# Mutations in a minibinder against a bacterial nucleotidyltransferase

The binder covered an exposed β-strand edge on a bacterial nucleotidyltransferase, together with the neighboring helical surface and acidic loops. Every structure and binding outcome described here came from computation, without experimental measurement.

Target sequence: MTSAFERLLADLSEAGVDYILVGGLAVAFCGHVRATEDVDILVQVDDENLARLLEVLAGFGEGAASGLQADDFTLEEGAIRVVEEFPLDIFTQMSGYRYEDLESMTTTRRVNDHTIRHLNIEGLITLKEESLRDKDQMDVAALRRIQEEEE

Starting binder sequence: NELEETRKKVLEELKKLLEDVSPEDVDEVMKIVLEVIDRPGYSGNILKFRHKGYTFILVLKLRPAQ

Co-folded model of the target and the binder:
Amino acid sequence: MTSAFERLLADLSEAGVDYILVGGLAVAFCGHVRATEDVDILVQVDDENLARLLEVLAGFGEGAASGLQADDFTLEEGAIRVVEEFPLDIFTQMSGYRYEDLESMTTTRRVNDHTIRHLNIEGLITLKEESLRDKDQMDVAALRRIQEEEE
Amino acid sequence: NELEETRKKVLEELKKLLEDVSPEDVDEVMKIVLEVIDRPGYSGNILKFRHKGYTFILVLKLRPAQ
């Protein structure tokens, strides 16, 4: 994980943003390490949370995201992709699941002096198991194997 | 030139956004996005669009600082 990823995740955590790290980086944190080009987060749609998120985003990279507003974060399928030194993808809903639906399937990982919240194996499988993408099915197979080994 | 570099960057990011939804529609979506970018007076970092029931917002610096 590059220091740029680490700084963004630390800023989110330090600001008290209610987010869950998902996607390839979360899969890597669960033990299936593969190349990952972007950071993926699922965020709670709540006025105070969005205000904290927007403050972090305004300081991310060169500030391209400064024009985002709270009403841009609707509970819909899709993505907000912020392209700076690396792409940050922000979701409010993924495969029909919202933040509240998945927050009980999370764990934490310490990265330097920061605690990062990410989906655990169960949560990642829940998001990916009905996907038709080969990449997602490969992730599910690997995660199930790791889960079985942990007993 | 700066305009051509901007359009190339937007196309690259659209391909990535649509990769798992409708990669075959990238050119169609690009035409829509270009109509926004090429309008007189446009200077935003934020491109919003809907496609096949999905809502997308692409945030990137489109023009270098003067």

In the starting model, the binder's second strand paired with the target through backbone hydrogen bonds from Thr55, Ile57 and Val59. Binder Lys48, Arg50 and Lys61 formed salt bridges with target Asp72, Glu76 and Glu62, respectively, and the binder's first helix lay against target Arg81 and Val83. Each mutant was built from, and compared with, the best design so far. All mutations were in the binder.

## Met30Phe and Val59Ile

Met30Phe with Val59Ile left predicted binding essentially unchanged, and neither was kept. Position 30, in the second helix, made no lasting target contact with either side chain. On the pairing strand, Ile59 touched target Ala64, Ala65, Leu68 and Val82 just as valine had, suggesting that this nonpolar patch accepted either branched residue.

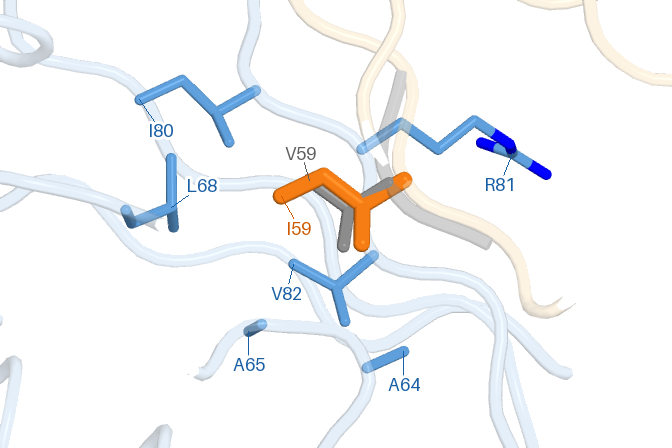
Val59Ile near target Ala64, Ala65, Leu68 and Val82, with the old side chain in gray, the new one in orange and target residues in blue. Each close-up shows one of several predicted models, with close polar atoms joined by dashes; a bond that most other predictions lack is treated as absent in the text.

## Met30Phe and Thr55Arg

Predicted affinity increased with Met30Phe and Thr55Arg, and this mutant became the best design so far. Thr55 had hydrogen-bonded to target Glu76. Arg55 instead rested against Glu76 and hydrogen-bonded to Thr74, preserving the strand pairing. A long, positive side chain plausibly suited this acidic loop. Phe30 still lacked a stable target contact, although neither mutation was tested alone.

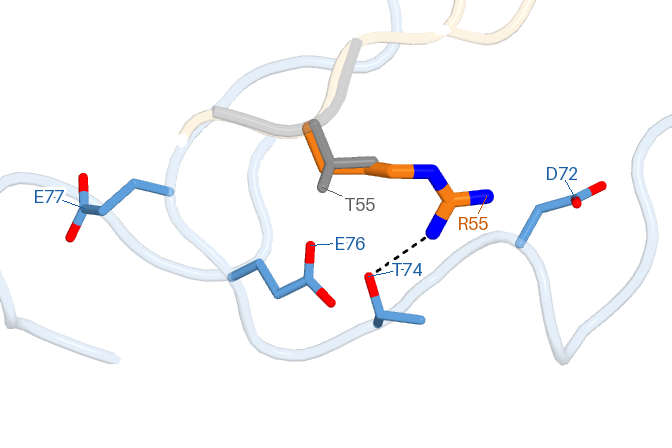
Thr55Arg with target Asp72, Thr74, Glu76 and Glu77.

## Lys9Glu and Val59Ile

The combination of Lys9Glu and Val59Ile made little difference to predicted affinity and was not retained. Position 9, in the first helix, only grazed target Val83 with either charge. Ile59 again reproduced the contacts of valine, while nearby binder residues gained some contacts and lost others.

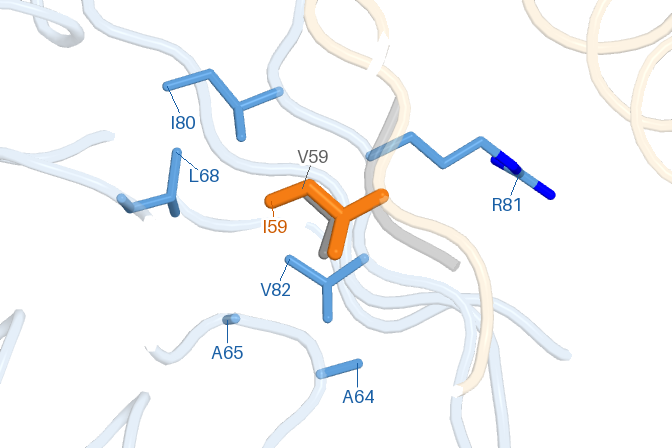
Val59Ile with target Ala64, Ala65, Leu68 and Val82.

## Leu17Gly and Phe56Leu

The Leu17Gly/Phe56Leu mutant was expected to be a much weaker binder and was discarded. Gly17 lost the contact that leucine had made with target Arg81. On the pairing strand, Phe56 had rested on target Gly78, whereas Leu56 merely brushed Ala79. Both mutations removed nonpolar bulk, and glycine may also have destabilized the first helix.

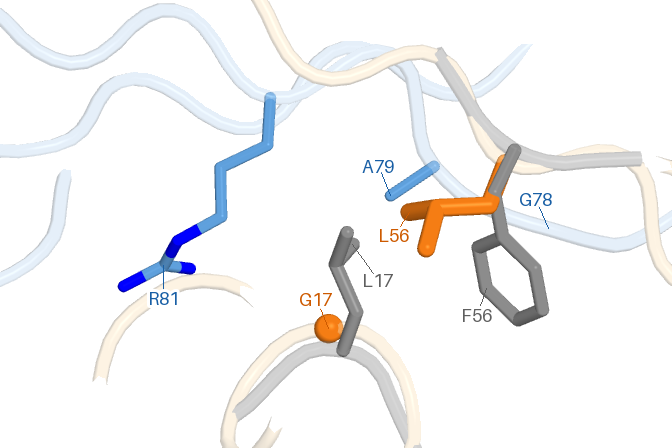
Phe56Leu and Leu17Gly with target Gly78, Ala79 and Arg81.

## Glu13Asp and Arg55Glu

Glu13Asp with Arg55Glu was computed to be strongly unfavorable and was dropped. The complex could not be modeled reliably, so the new contacts were unknown. Shortening Glu13 may have weakened its salt bridge to target Arg81, while Glu55 would have brought negative charge toward target Asp72, Glu76 and Glu77.

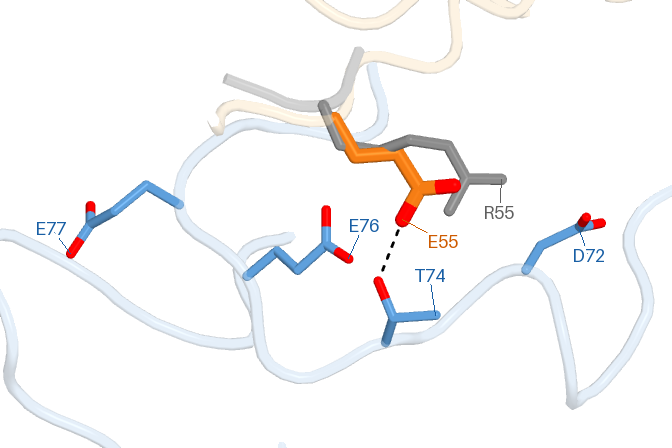
Arg55Glu with target Asp72, Thr74, Glu76 and Glu77.

## Pro40Gln and Leu62Pro

Pro40Gln and Leu62Pro together improved predicted binding, and both were carried forward alongside Phe30 and Arg55. Neither position held a lasting target contact before or after, but the interface rearranged. In the first helix, binder Glu13 released target Arg81 and Val83, and Lys16 left Arg81. In the second, Val26 met target Ala79, and Asp27 formed a salt bridge with Arg81 despite approaching acidic Asp38. Phe30 now also lay against target Ala79 and Arg81.

The effect was presumably indirect. Removing a helical proline at 40, or stiffening the loop after the pairing strand at 62, could have altered the binder's shape.

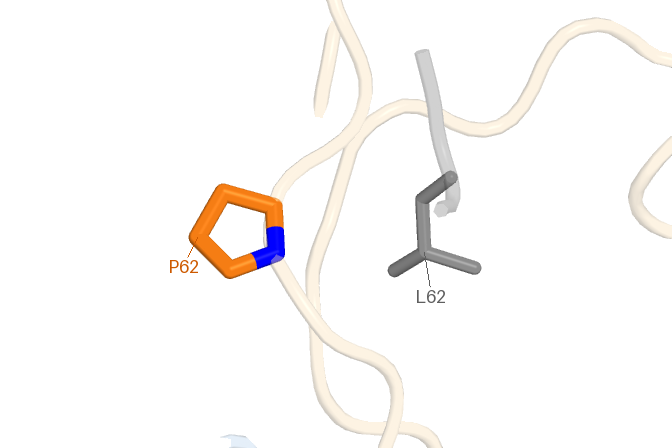
Leu62Pro, with the old binder superimposed on the new pose and no target residue near enough to draw.

## Phe30Met and Lys61Pro

Predicted affinity fell sharply with Phe30Met and Lys61Pro, which were rejected. Met30 lost the aromatic ring's contacts with target Ala79 and Arg81. In the loop, Pro61 touched target Val83 but gave up lysine's salt bridge to Glu62. Binder Val26 and Asp27 also lost contacts as Glu13 and Leu17 returned to Arg81, suggesting a reversion toward the earlier arrangement.

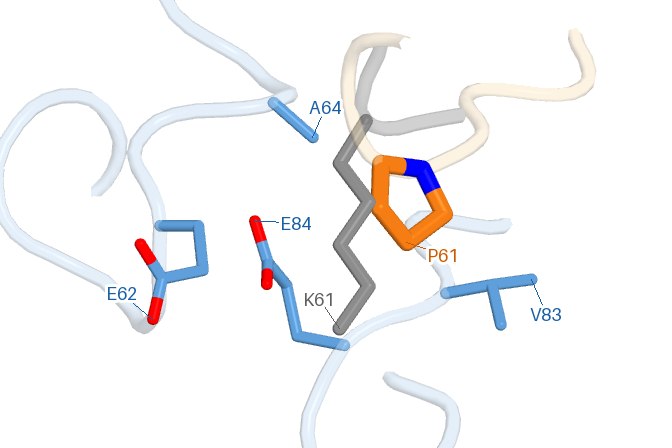
Lys61Pro with target Glu62, Ala64, Val83 and Glu84.

## Arg50Ala and Arg55Lys

Arg50Ala paired with Arg55Lys was expected to hurt binding severely and was not adopted. Ala50, on the first strand, lost the salt bridge to target Glu76. Arg55 had by this stage acquired a salt bridge to target Asp72; Lys55 lost both this and the Thr74 hydrogen bond. Lysine preserved the charge but perhaps lacked the reach and multiple hydrogen-bond donors of arginine. The first helix again displaced the second at Arg81.

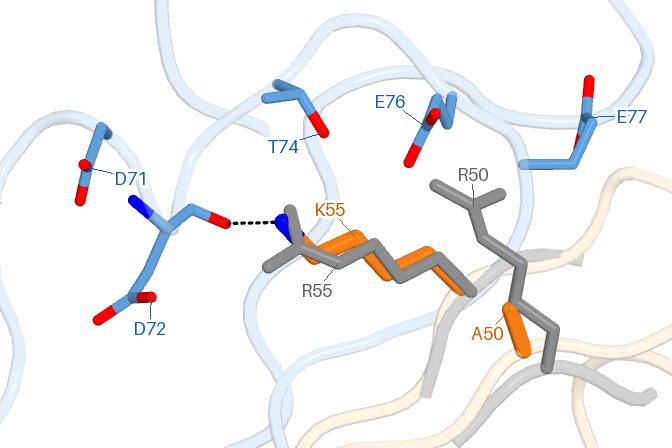
Arg55Lys and Arg50Ala with target Asp72, Thr74, Glu76 and Glu77.

## Tyr54Arg and Phe56His

Tyr54Arg and Phe56His greatly reduced predicted binding and were set aside. Tyr54, on the pairing strand, had covered target Glu77 and Gly78, whereas Arg54 touched only Glu77 and formed no salt bridge. His56 gained a hydrogen bond to the backbone of target Ala79, but binder Val26 and Asp27 lost contacts. These polar replacements may have supported the fold less well.

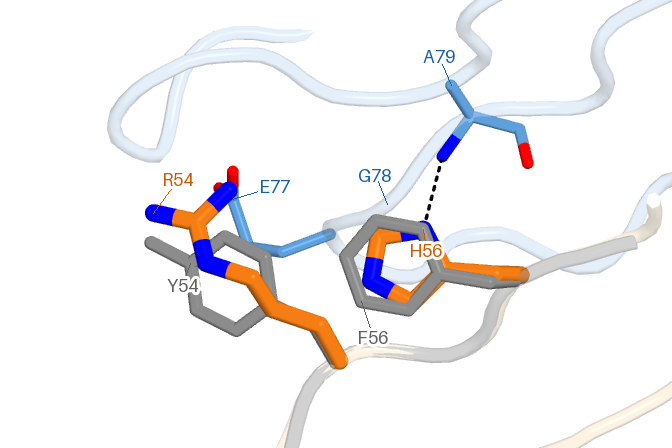
Tyr54Arg and Phe56His with target Glu77, Gly78 and Ala79.

## Asp25Glu and Arg50Glu

A large decrease in predicted affinity followed Asp25Glu and Arg50Glu, and neither was kept. Lengthening loop residue 25 preserved its charge but broke its salt bridge to target Arg133. Glu50 replaced an attraction to target Glu76 with a probable repulsion, and binder Arg55 lost its hydrogen bond to Thr74.

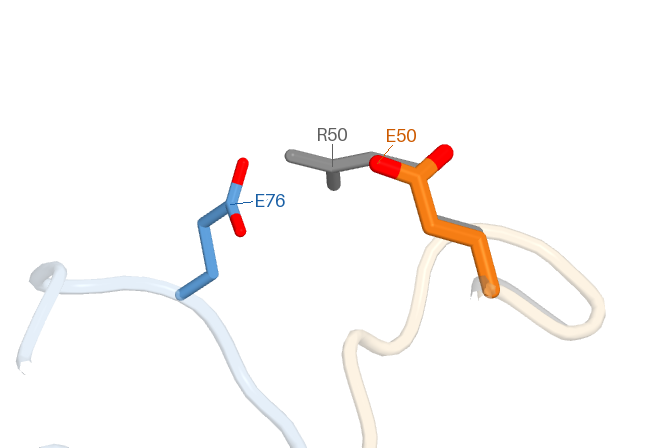
Arg50Glu with target Glu76.

## Tyr54Phe and Leu60Thr

Tyr54Phe with Leu60Thr gave a far weaker predicted binder, which was discarded. Phe54 retained tyrosine's contacts with target Glu77 and Gly78. Leu60, just beyond the pairing strand, had leaned on target Val83, but the smaller, polar threonine hardly reached it. Binder Val26 and Asp27 also lost contacts. Poorer nonpolar packing was a plausible cause, though a role for the tyrosine hydroxyl could not be excluded.

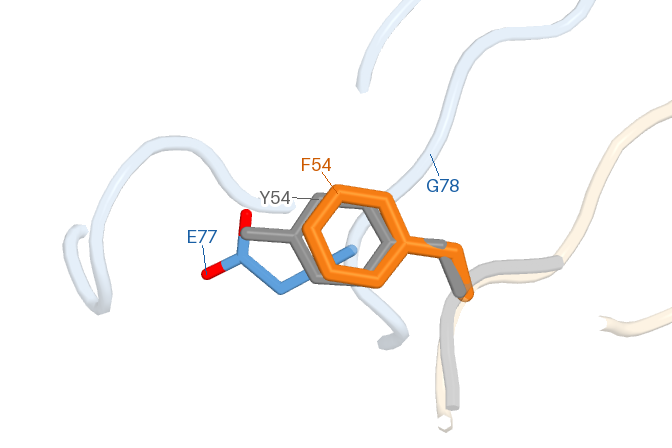
Tyr54Phe with target Glu77 and Gly78.

## Val26Gln and Leu60Lys

Val26Gln and Leu60Lys were computed to be highly unfavorable together and were not retained. Gln26 lost valine's contacts with target Ala79 and Phe91, Lys60 only skimmed Val83, and binder Asp27 lost its salt bridge to Arg81. Both mutations put polar groups where nonpolar surfaces had met, which probably explained the decline.

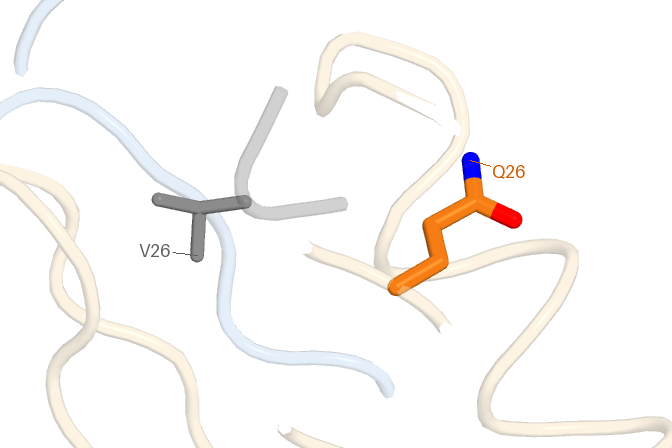
Val26Gln, with the old binder overlaid on the new pose and no target residue near enough to draw.

## Gly53Val and Tyr54Trp

Predicted binding was much reduced by Gly53Val and Tyr54Trp, so both were dropped. Val53 lost glycine's faint contacts with target Glu76 and Glu77, Trp54 kept Gly78 but lost Glu77, and binder Phe30 left target Ala79. These modest losses did not fully explain the outcome; valine may have strained the turn leading into the pairing strand.

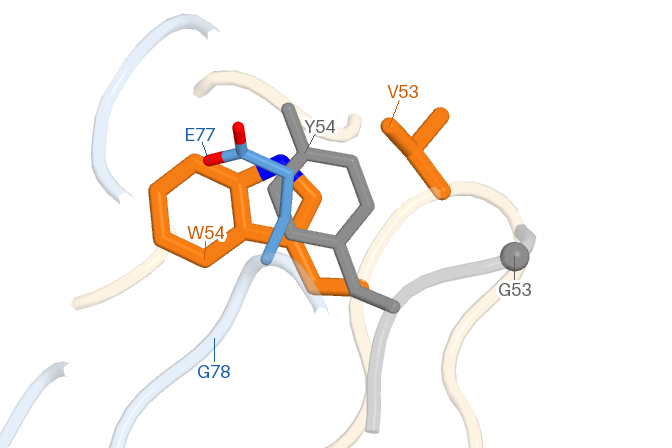
Tyr54Trp and Gly53Val with target Glu77 and Gly78.

## Ile57Tyr and Lys61Tyr

Ile57Tyr and Lys61Tyr were computed to be roughly neutral, and the best design so far stayed the same. Tyr57 preserved the strand pairing and isoleucine's contacts with target Asp72 and Ile80. Tyr61 lay along target Glu62, Gly63 and Ala64 without lysine's salt bridge. Binder Arg55 lost its bonds to Asp72, but new contacts from Asn45 and Ile46 to the target's helical surface may have compensated.

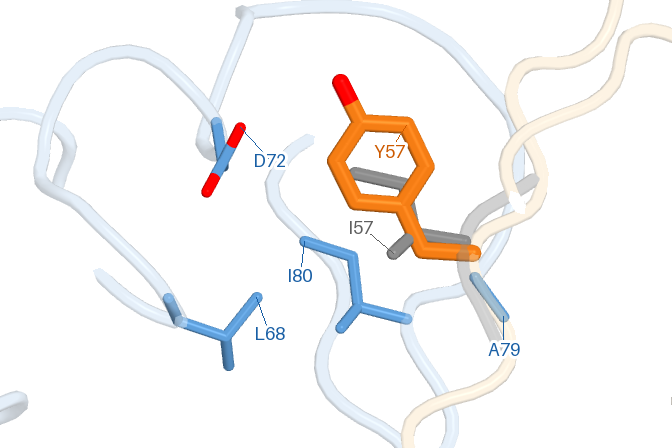
Ile57Tyr with target Leu68, Asp72, Ala79 and Ile80.

## Glu24Lys and Ile46Phe

Predicted affinity held about level with Glu24Lys and Ile46Phe, and neither was adopted. Loop position 24 stayed at the fringe of target Arg133 with either charge. On the first strand, Phe46 pressed more fully against target Gly67 and Leu68 than isoleucine had, with no net benefit for the pair.

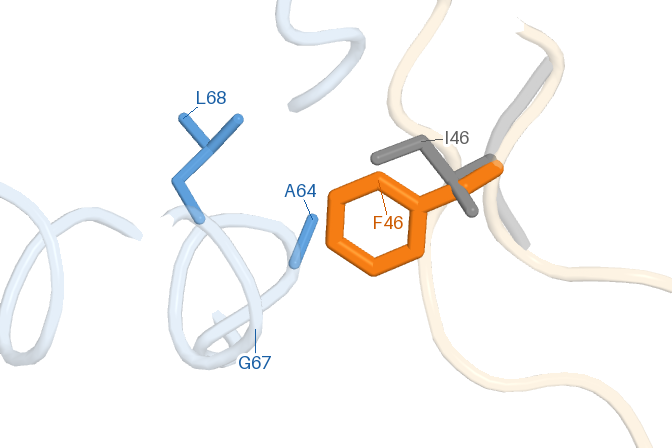
Ile46Phe with target Ala64, Gly67 and Leu68.

## Arg50Leu and Phe56Val

Arg50Leu with Phe56Val decreased predicted affinity and was rejected. Leu50 could not form the salt bridge to target Glu76, and binder Arg55 lost its hydrogen bond to the backbone of target Asp72. Val56 kept only a marginal contact with target Ala79. Phe56 had itself touched the target lightly, so any cost there may have arisen within the binder.

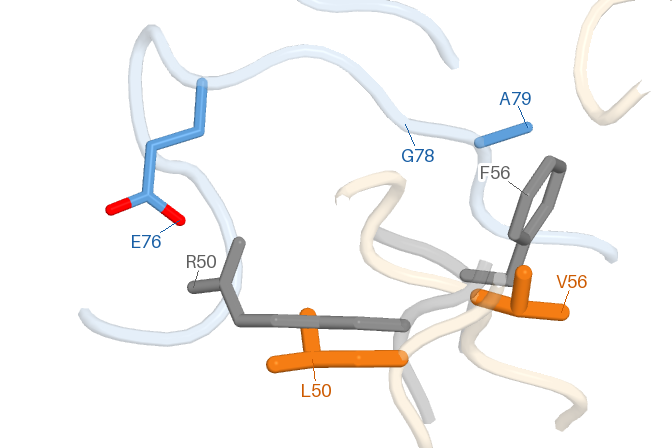
Phe56Val and Arg50Leu with target Glu76, Gly78 and Ala79.

## The final design

The best design overall carried Met30Phe, Pro40Gln, Thr55Arg and Leu62Pro. It was expected to be a much stronger binder than the starting design, and its interface was modeled with confidence.

Final binder sequence: NELEETRKKVLEELKKLLEDVSPEDVDEVFKIVLEVIDRQGYSGNILKFRHKGYRFILVLKPRPAQ

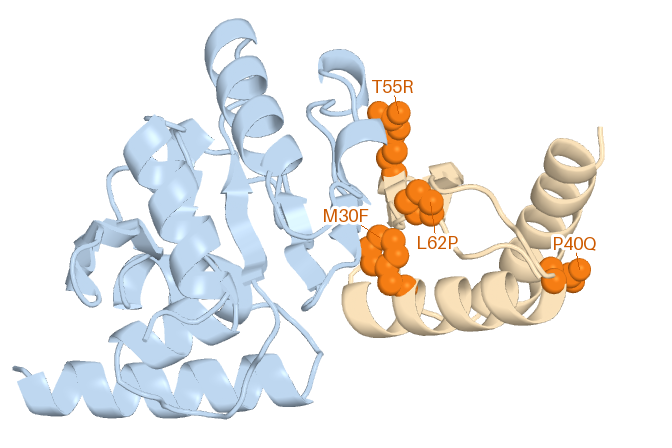
The final complex, with the target in pale blue, the binder in pale orange and side chains that differ from the start as orange spheres.

## What the predictions favored

The models favored a strand pairing binder positions 55, 57 and 59 with target Glu77, Ala79, Arg81 and Val83. Position 57 accommodated isoleucine or tyrosine, and 59 valine or isoleucine. Facing the acidic patch of target Asp72 and Glu76, the preferred binder had Lys48, Arg50 and Arg55.

Nonpolar Val26 and Phe30 covered target Ala79, and Leu60 covered Val83, while binder Asp25 and Asp27 paired with target Arg133 and Arg81. The second helix took up these contacts when Gln40 and Pro62 were introduced, although neither formed a stable target contact itself.

Because mutations came in pairs, individual preferences remained inferences. The predictions argued against replacing Arg50 or Arg55, especially with acidic residues, and against polar side chains at 26 and 60. They also favored keeping Gly53, Tyr54 and Phe56, and avoiding changes that drew the second helix away from target Ala79 and Arg81.